# Nanobody substitutions against an Acidithiobacillus transcriptional regulator

The target, a transcriptional regulator from Acidithiobacillus or possibly one domain of it: MNLISYLDEFGNSALAQALGVTPSLISQWKTGRRNISPESAIRIERATAGAVTRAELRPDIFGPLGGIRDQGAV

The starting nanobody: QVQLVESGGGLVQAGDSLRLSCAASGLTFSTSIMGWFRQAPGREREFVASIRVSRGRTYGTDSVKGRFAISRDNAKNTMYLQMNSLKPEDTAVYYCAAVDLRRPGGIFNYWGQGTQVTVSS

Backbone model:
Amino acid sequence: MNLISYLDEFGNSALAQALGVTPSLISQWKTGRRNISPESAIRIERATAGAVTRAELRPDIFGPLGGIRDQGAV
Amino acid sequence: QVQLVESGGGLVQAGDSLRLSCAASGLTFSTSIMGWFRQAPGREREFVASIRVSRGRTYGTDSVKGRFAISRDNAKNTMYLQMNSLKPEDTAVYYCAAVDLRRPGGIFNYWGQGTQVTVSS
């Protein structure tokens, strides 16, 4: 599931409680106003039991082409 | 005590169908989200499908869309996964999971022991 679909089904408060963060932070992640750190992406994946994956949240880091393309010719 | 019991797994050939069942007890089924997850050897557990029992709304991962269908029978407190057009890549242990929306936390807290599905080519 993507994060938006998960939150529409399970609620923002539920994930906030599971992560020990504010519902405001969850809302900022949902709207894209705040980037999801790699550490938070792993925590979200764990809290959702894999329903929302780190690769879904941060494809640039954890996706099949992540890190490699962003790092370019390094 | 919440208990989720999967059944219906087995060995089948590619292209075959199977129906998995998950009998739930000790939770309020009607206010639950029920889900199927699977884990192949050497891979991380992955989400397959979920159903919001009260409204019947479903979600499915892209790899199973059009092939798998999730349903429920409220009278039996049972969720089902109809798996059609099975592929060898569907081979995994399938887990039933639940969250009770009446409880705070809103995450899949309850898990079954799993049922093996093996699809041979």

The target's site combines helix residues, including Glu9, Phe10, Ala14, Gln17 and Ala18, with loop residues such as Met1, Ala49 and Ala51. Initially, the binder's Ile33, Val99 and Phe108 surround Phe10, its Arg52 and Arg57 pair with Glu9, and its framework covers Ala49 and Ala51.

All structures and outcomes here come from computer prediction, not measurement. Each step modifies the parent, the best design so far. Numbering is sequential along each chain, without an antibody numbering scheme.

## Gly105Pro

What happens when a flexible CDR3 glycine becomes proline?

Predicted affinity is higher, and Pro105 is carried forward. A backbone hydrogen bond to the target's Gln17 gives way to light contact with Ala14 and Gln17. Those contacts hardly explain the gain, but proline may stiffen the loop in a useful shape.

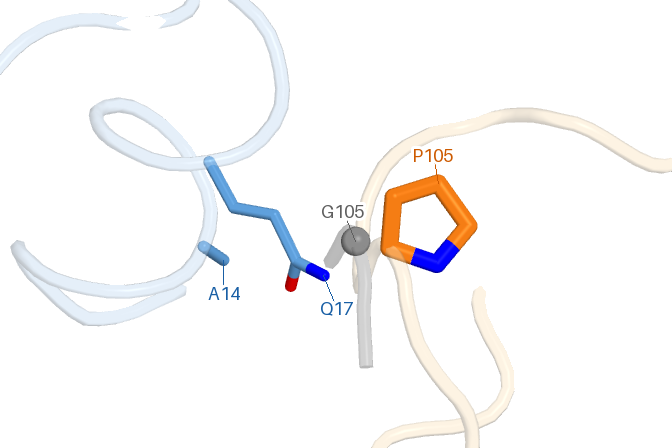
Gly105Pro near Ala14 and Gln17, with the old side chain gray, the new one orange and target residues blue. The close-ups each come from a single predicted structure, whose polar contacts are dashed; the text follows the consensus of the predictions, so the two can differ.

## Arg57Lys

Can lysine stand in for this CDR2 arginine?

The variant is expected to be a weaker binder, so Arg57 stays. Lysine keeps the salt bridge to the target's Glu9 and also packs against it, leaving the decline unexplained by the contacts.

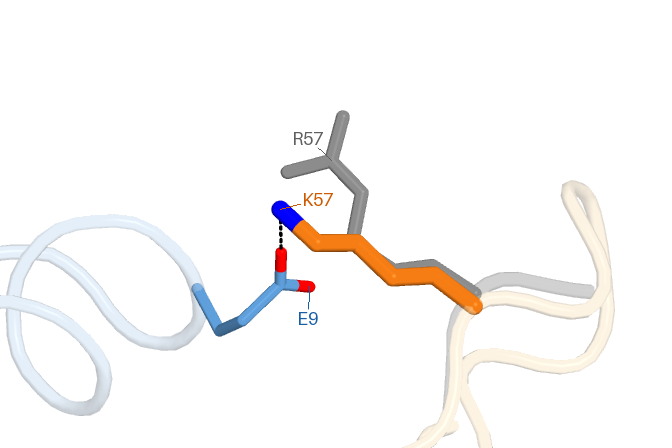
Arg57Lys beside the target's Glu9.

## Arg52Lys

How does the same exchange fare elsewhere in CDR2?

Predicted affinity is about the same, and the parent stands. Lysine retains the hydrogen bond to the backbone of the target's Glu9 but loses the salt bridge, suggesting that this ion pair is dispensable.

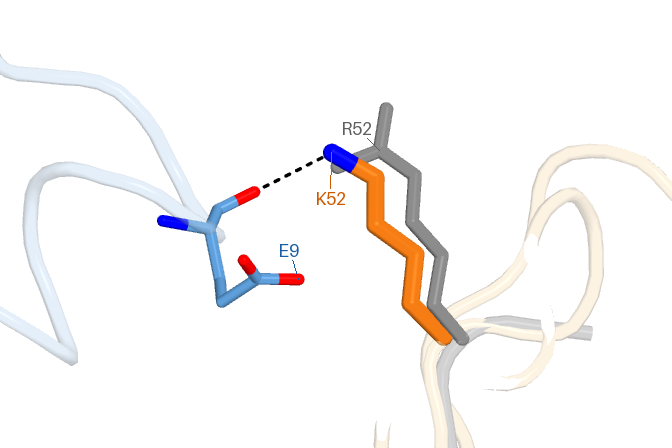
Arg52Lys beside the target's Glu9.

## Arg57Ile

What if position 57 becomes hydrophobic?

Predicted affinity is far lower, and the substitution is dropped. The variant has no reliable docked arrangement to inspect. Isoleucine cannot form arginine's salt bridge with the target's Glu9, so positive charge probably matters here.

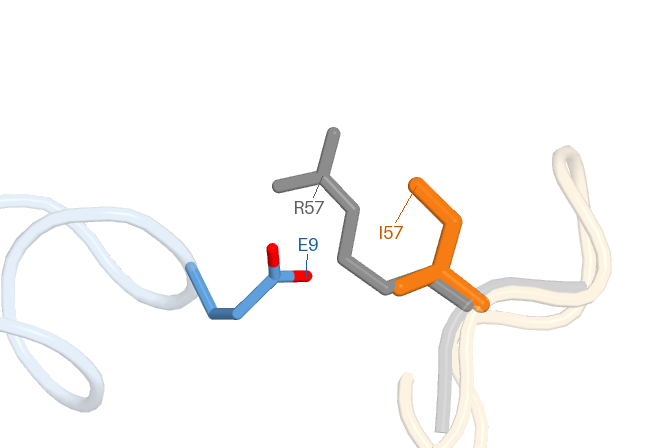
Arg57Ile near the target's Glu9, with the variant overlaid on the parent's pose.

## Gly106Ala

What does an added methyl group do at this CDR3 position?

It yields what is expected to be a stronger binder, and Ala106 joins Pro105 in the parent. Like glycine, alanine only grazes the target's Phe10 and Ala14. Meanwhile, the target's Glu9 loses packing from Ile33 and a hydrogen bond from Tyr59. The contacts do not explain the gain, which may reflect a less flexible loop.

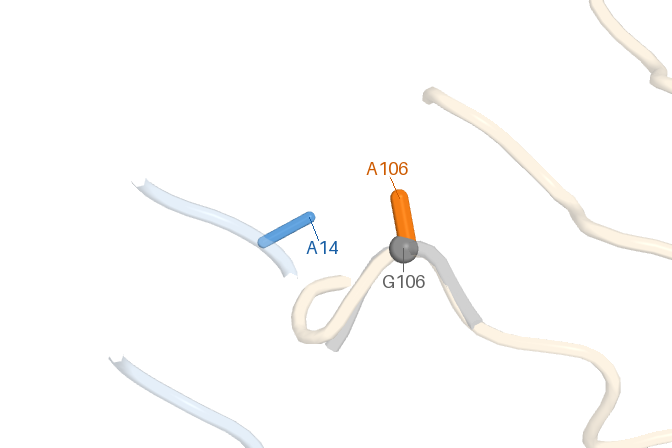
Gly106Ala beside the target's Ala14.

## Arg57Lys with Ala106 present

How does lysine at 57 fare in this parent?

Predicted affinity is essentially unchanged, and Arg57 remains. Both residues form the salt bridge to the target's Glu9. Lysine thus seems a workable source of charge, though it improves neither parent.

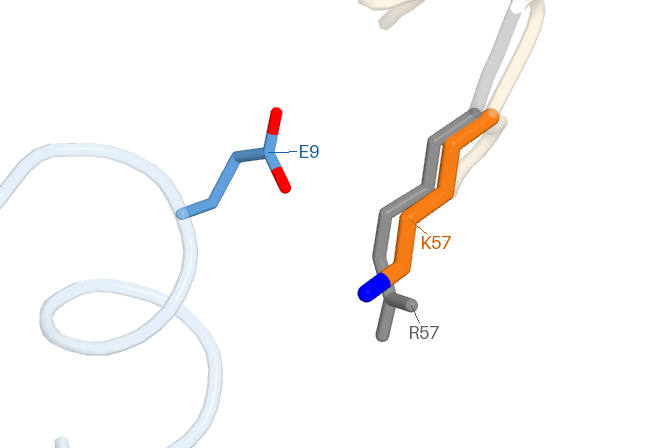
Arg57Lys and the target's Glu9.

## Ile33Leu

Does swapping isomers in CDR1 matter?

The leucine variant is expected to be a much weaker binder and is set aside. Ile33 rests against the target's Phe10, whereas the variant cannot be placed with confidence. Since both side chains are equally large and nonpolar, the branching position probably determines the fit.

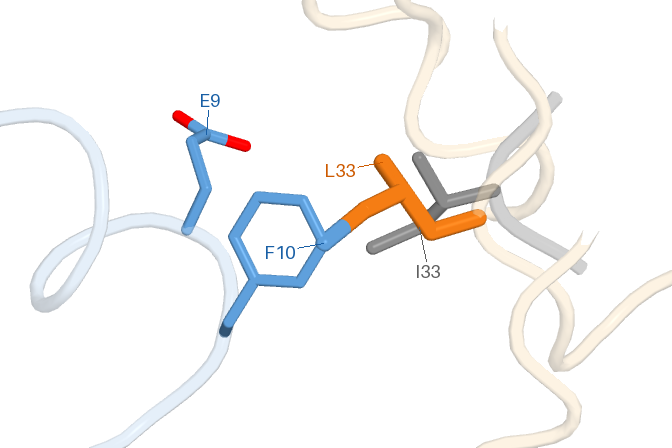
Ile33Leu near the target's Glu9 and Phe10.

## Phe108Gly

What follows from removing this CDR3 ring?

Predicted affinity is much lower, so Phe108 is kept. Its ring packs against the target's Phe10, and without it the binding mode is uncertain. Glycine probably leaves a hydrophobic gap and may also loosen the loop.

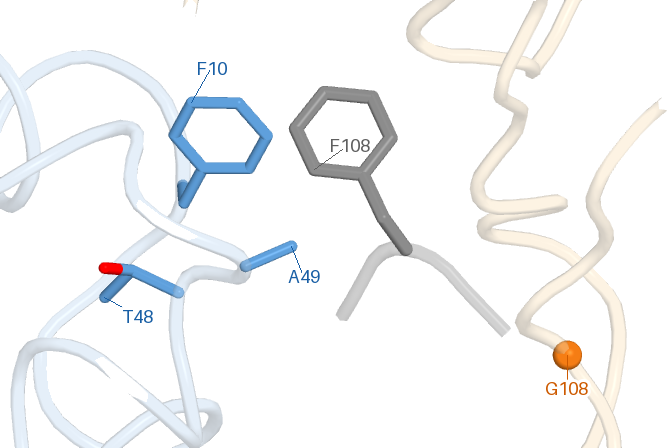
Phe108Gly overlaid on the parent's pose, near the target's Phe10, Thr48 and Ala49.

## Arg52Ile

What does a branched, nonpolar residue do at 52?

A far weaker binder is expected, and Arg52 stays. Arginine packs against the target's Glu9, pairs with its charge and hydrogen-bonds to its backbone; the variant gives no dependable complex. Since lysine is tolerated without the salt bridge, a long side chain with a hydrogen-bond donor may be what counts.

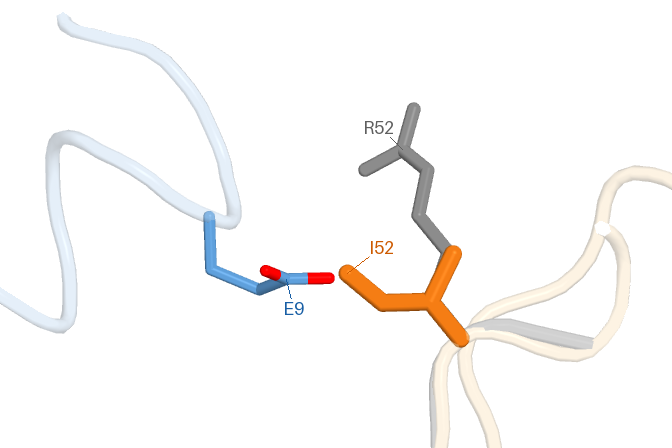
Arg52Ile superimposed on the parent's pose beside the target's Glu9.

## Pro105Asn

How does a small polar residue fare at 105?

Predicted affinity is far lower, and proline is retained. In this parent Pro105 packs against the target's Ala18, while asparagine only brushes Ala14, Gln17 and Ala18. Losing both nonpolar packing and backbone restraint could account for the drop.

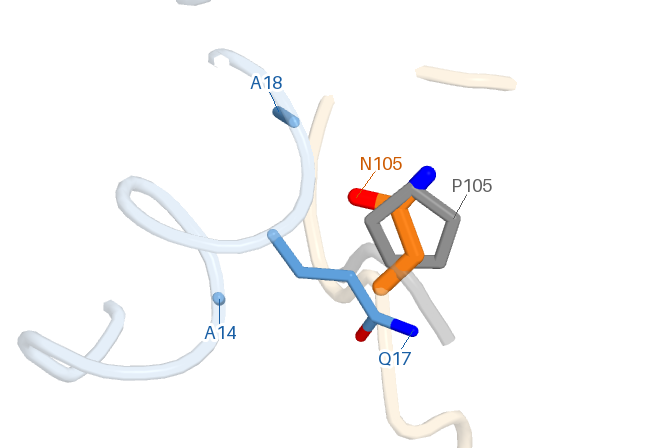
Pro105Asn near the target's Ala14, Gln17 and Ala18.

## Pro105Ile

And a hydrophobic residue at the same position?

This variant is also expected to bind much more weakly and is discarded. No trustworthy pose replaces the one with proline against the target's Ala18. Proline outperforms glycine, asparagine and isoleucine, which points to its compact, rigid ring more than to hydrophobicity alone.

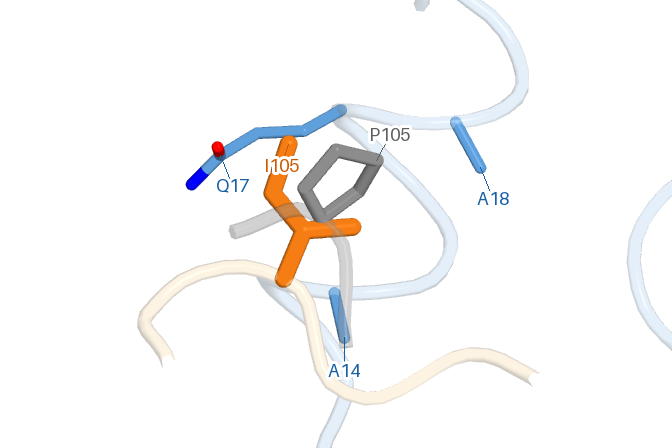
Pro105Ile near the target's Ala14, Gln17 and Ala18.

## Ala106Ile

What does extra bulk do at 106?

Predicted affinity holds about level, so Ala106 stays. Isoleucine packs against the target's Phe10 and Ala14, which alanine only skims. The binder also gains Phe37 packing against Ala51 and a Tyr59 hydrogen bond to Glu9, but Arg52 stops packing against Glu9 and Ile107 against Ala18. These changes may cancel out.

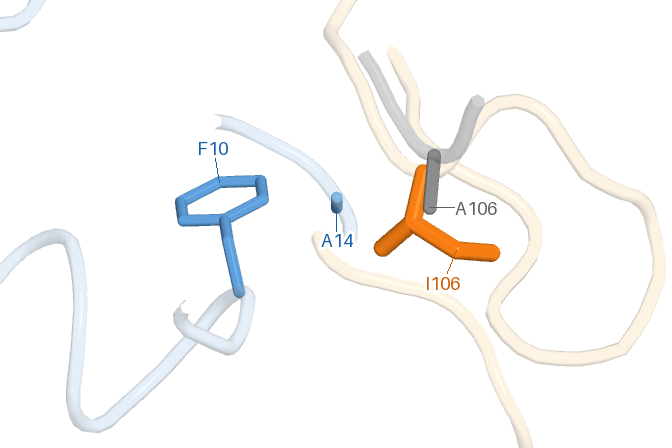
Ala106Ile beside the target's Phe10 and Ala14.

## Pro104Tyr

What if the other CDR3 proline becomes aromatic?

Predicted affinity is lower, and the parent is unchanged. Proline makes only glancing contact with the target's Gln17, while tyrosine packs against it and forms a hydrogen bond. The binder's Glu44 also gains a salt bridge to the target's Arg54. Added contacts do not explain a decline, so lost loop rigidity may outweigh them.

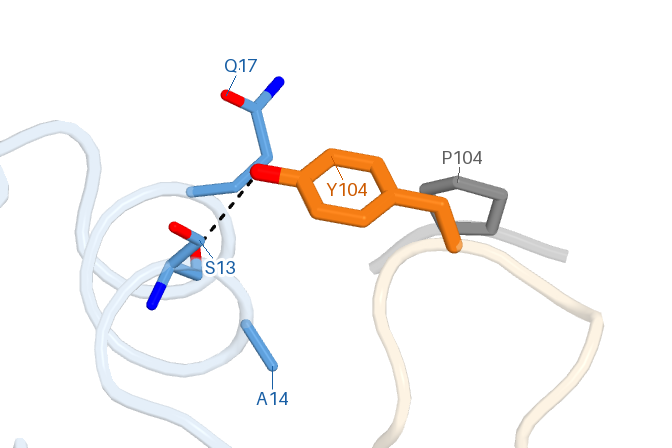
Pro104Tyr near the target's Ser13, Ala14 and Gln17.

## Ile107Trp

How does tryptophan fare at this CDR3 position?

It is expected to make a far weaker binder, so Ile107 remains. Isoleucine sits against the target's Ala18, but the variant's placement is unresolved. The broad indole ring is probably too large for the space.

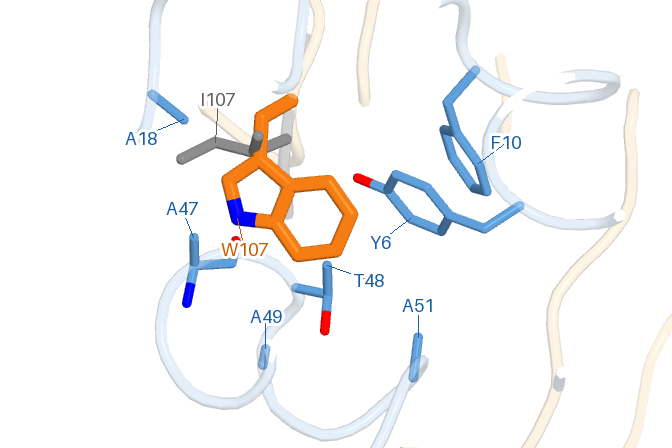
Ile107Trp among target residues including Tyr6, Phe10, Ala18 and Thr48.

## Pro104Gln

What does a flexible polar side chain do at 104?

Predicted affinity is lower, and Pro104 is kept. Both residues just reach the target's Gln17, so the contacts offer no explanation. As with tyrosine, the cost may lie in freeing the backbone.

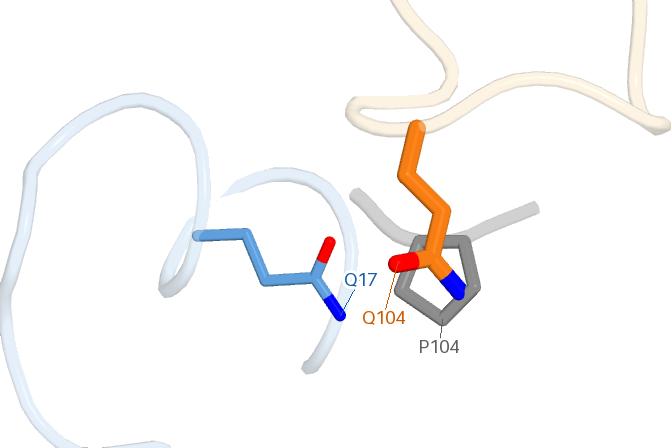
Pro104Gln beside the target's Gln17.

## Val99Ile

What does one more carbon do at the base of CDR3?

Predicted affinity is far higher, and the substitution is adopted. Isoleucine packs against the target's Phe10, as valine does. The binder's Phe47 and Ser50 now also reach that ring, and its Phe37 gains packing against Ala51. Arg52 loses its packing and salt bridge with Glu9. A snugger pocket around Phe10 appears to more than compensate.

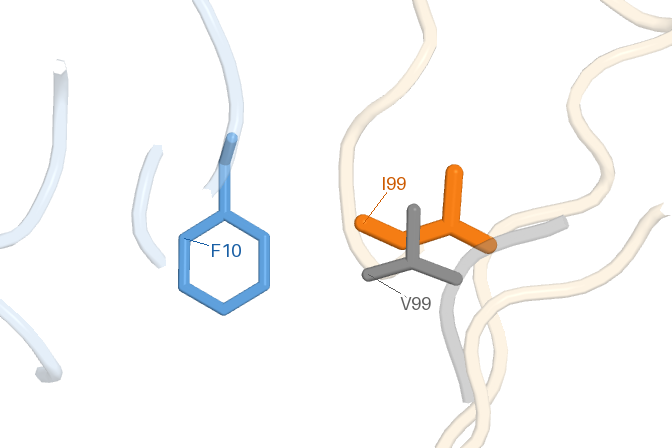
Val99Ile beside the target's Phe10.

## Val99Ile + Gly105Pro + Gly106Ala

This combination is the best design overall, with a confidently modelled interface and far higher predicted affinity than the start.

Its sequence: QVQLVESGGGLVQAGDSLRLSCAASGLTFSTSIMGWFRQAPGREREFVASIRVSRGRTYGTDSVKGRFAISRDNAKNTMYLQMNSLKPEDTAVYYCAAIDLRRPPAIFNYWGQGTQVTVSS

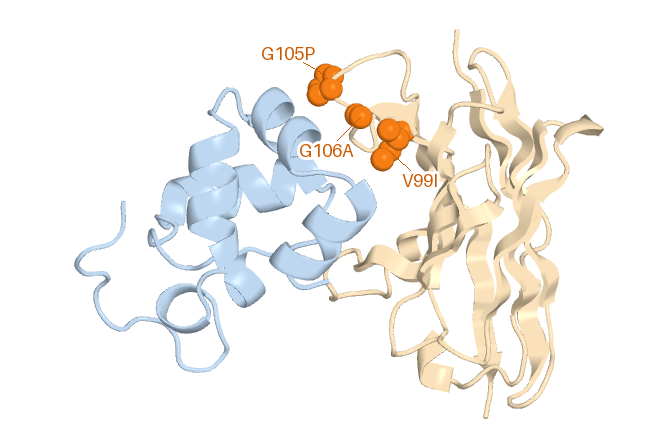
The whole final complex, with the target pale blue, the binder pale orange and side chains that differ from the start as orange spheres.

## What this target wants from a binder

The predictions favor a close-fitting, largely hydrophobic pocket around the target's Phe10, built from the binder's Ile33, Ile99 and Phe108 with help from Phe47 and Ser50. Near the target's Gln17 and Ala18, they favor prolines at 104 and 105, alanine or isoleucine at 106, and isoleucine at 107.

The target's Glu9 appears to need a positive partner at 57, preferably arginine. Position 52 accepts arginine or lysine, although its salt bridge seems optional. The binder's Phe37, Arg45, Phe47, Tyr59 and Trp111 together cover the target's Met1, Ala49 and Ala51, but are untested by substitution.

The predictions argue against isoleucine at 52 or 57, leucine at 33, tryptophan at 107, removing the ring at 108, and replacing either CDR3 proline, even when the replacement adds contacts.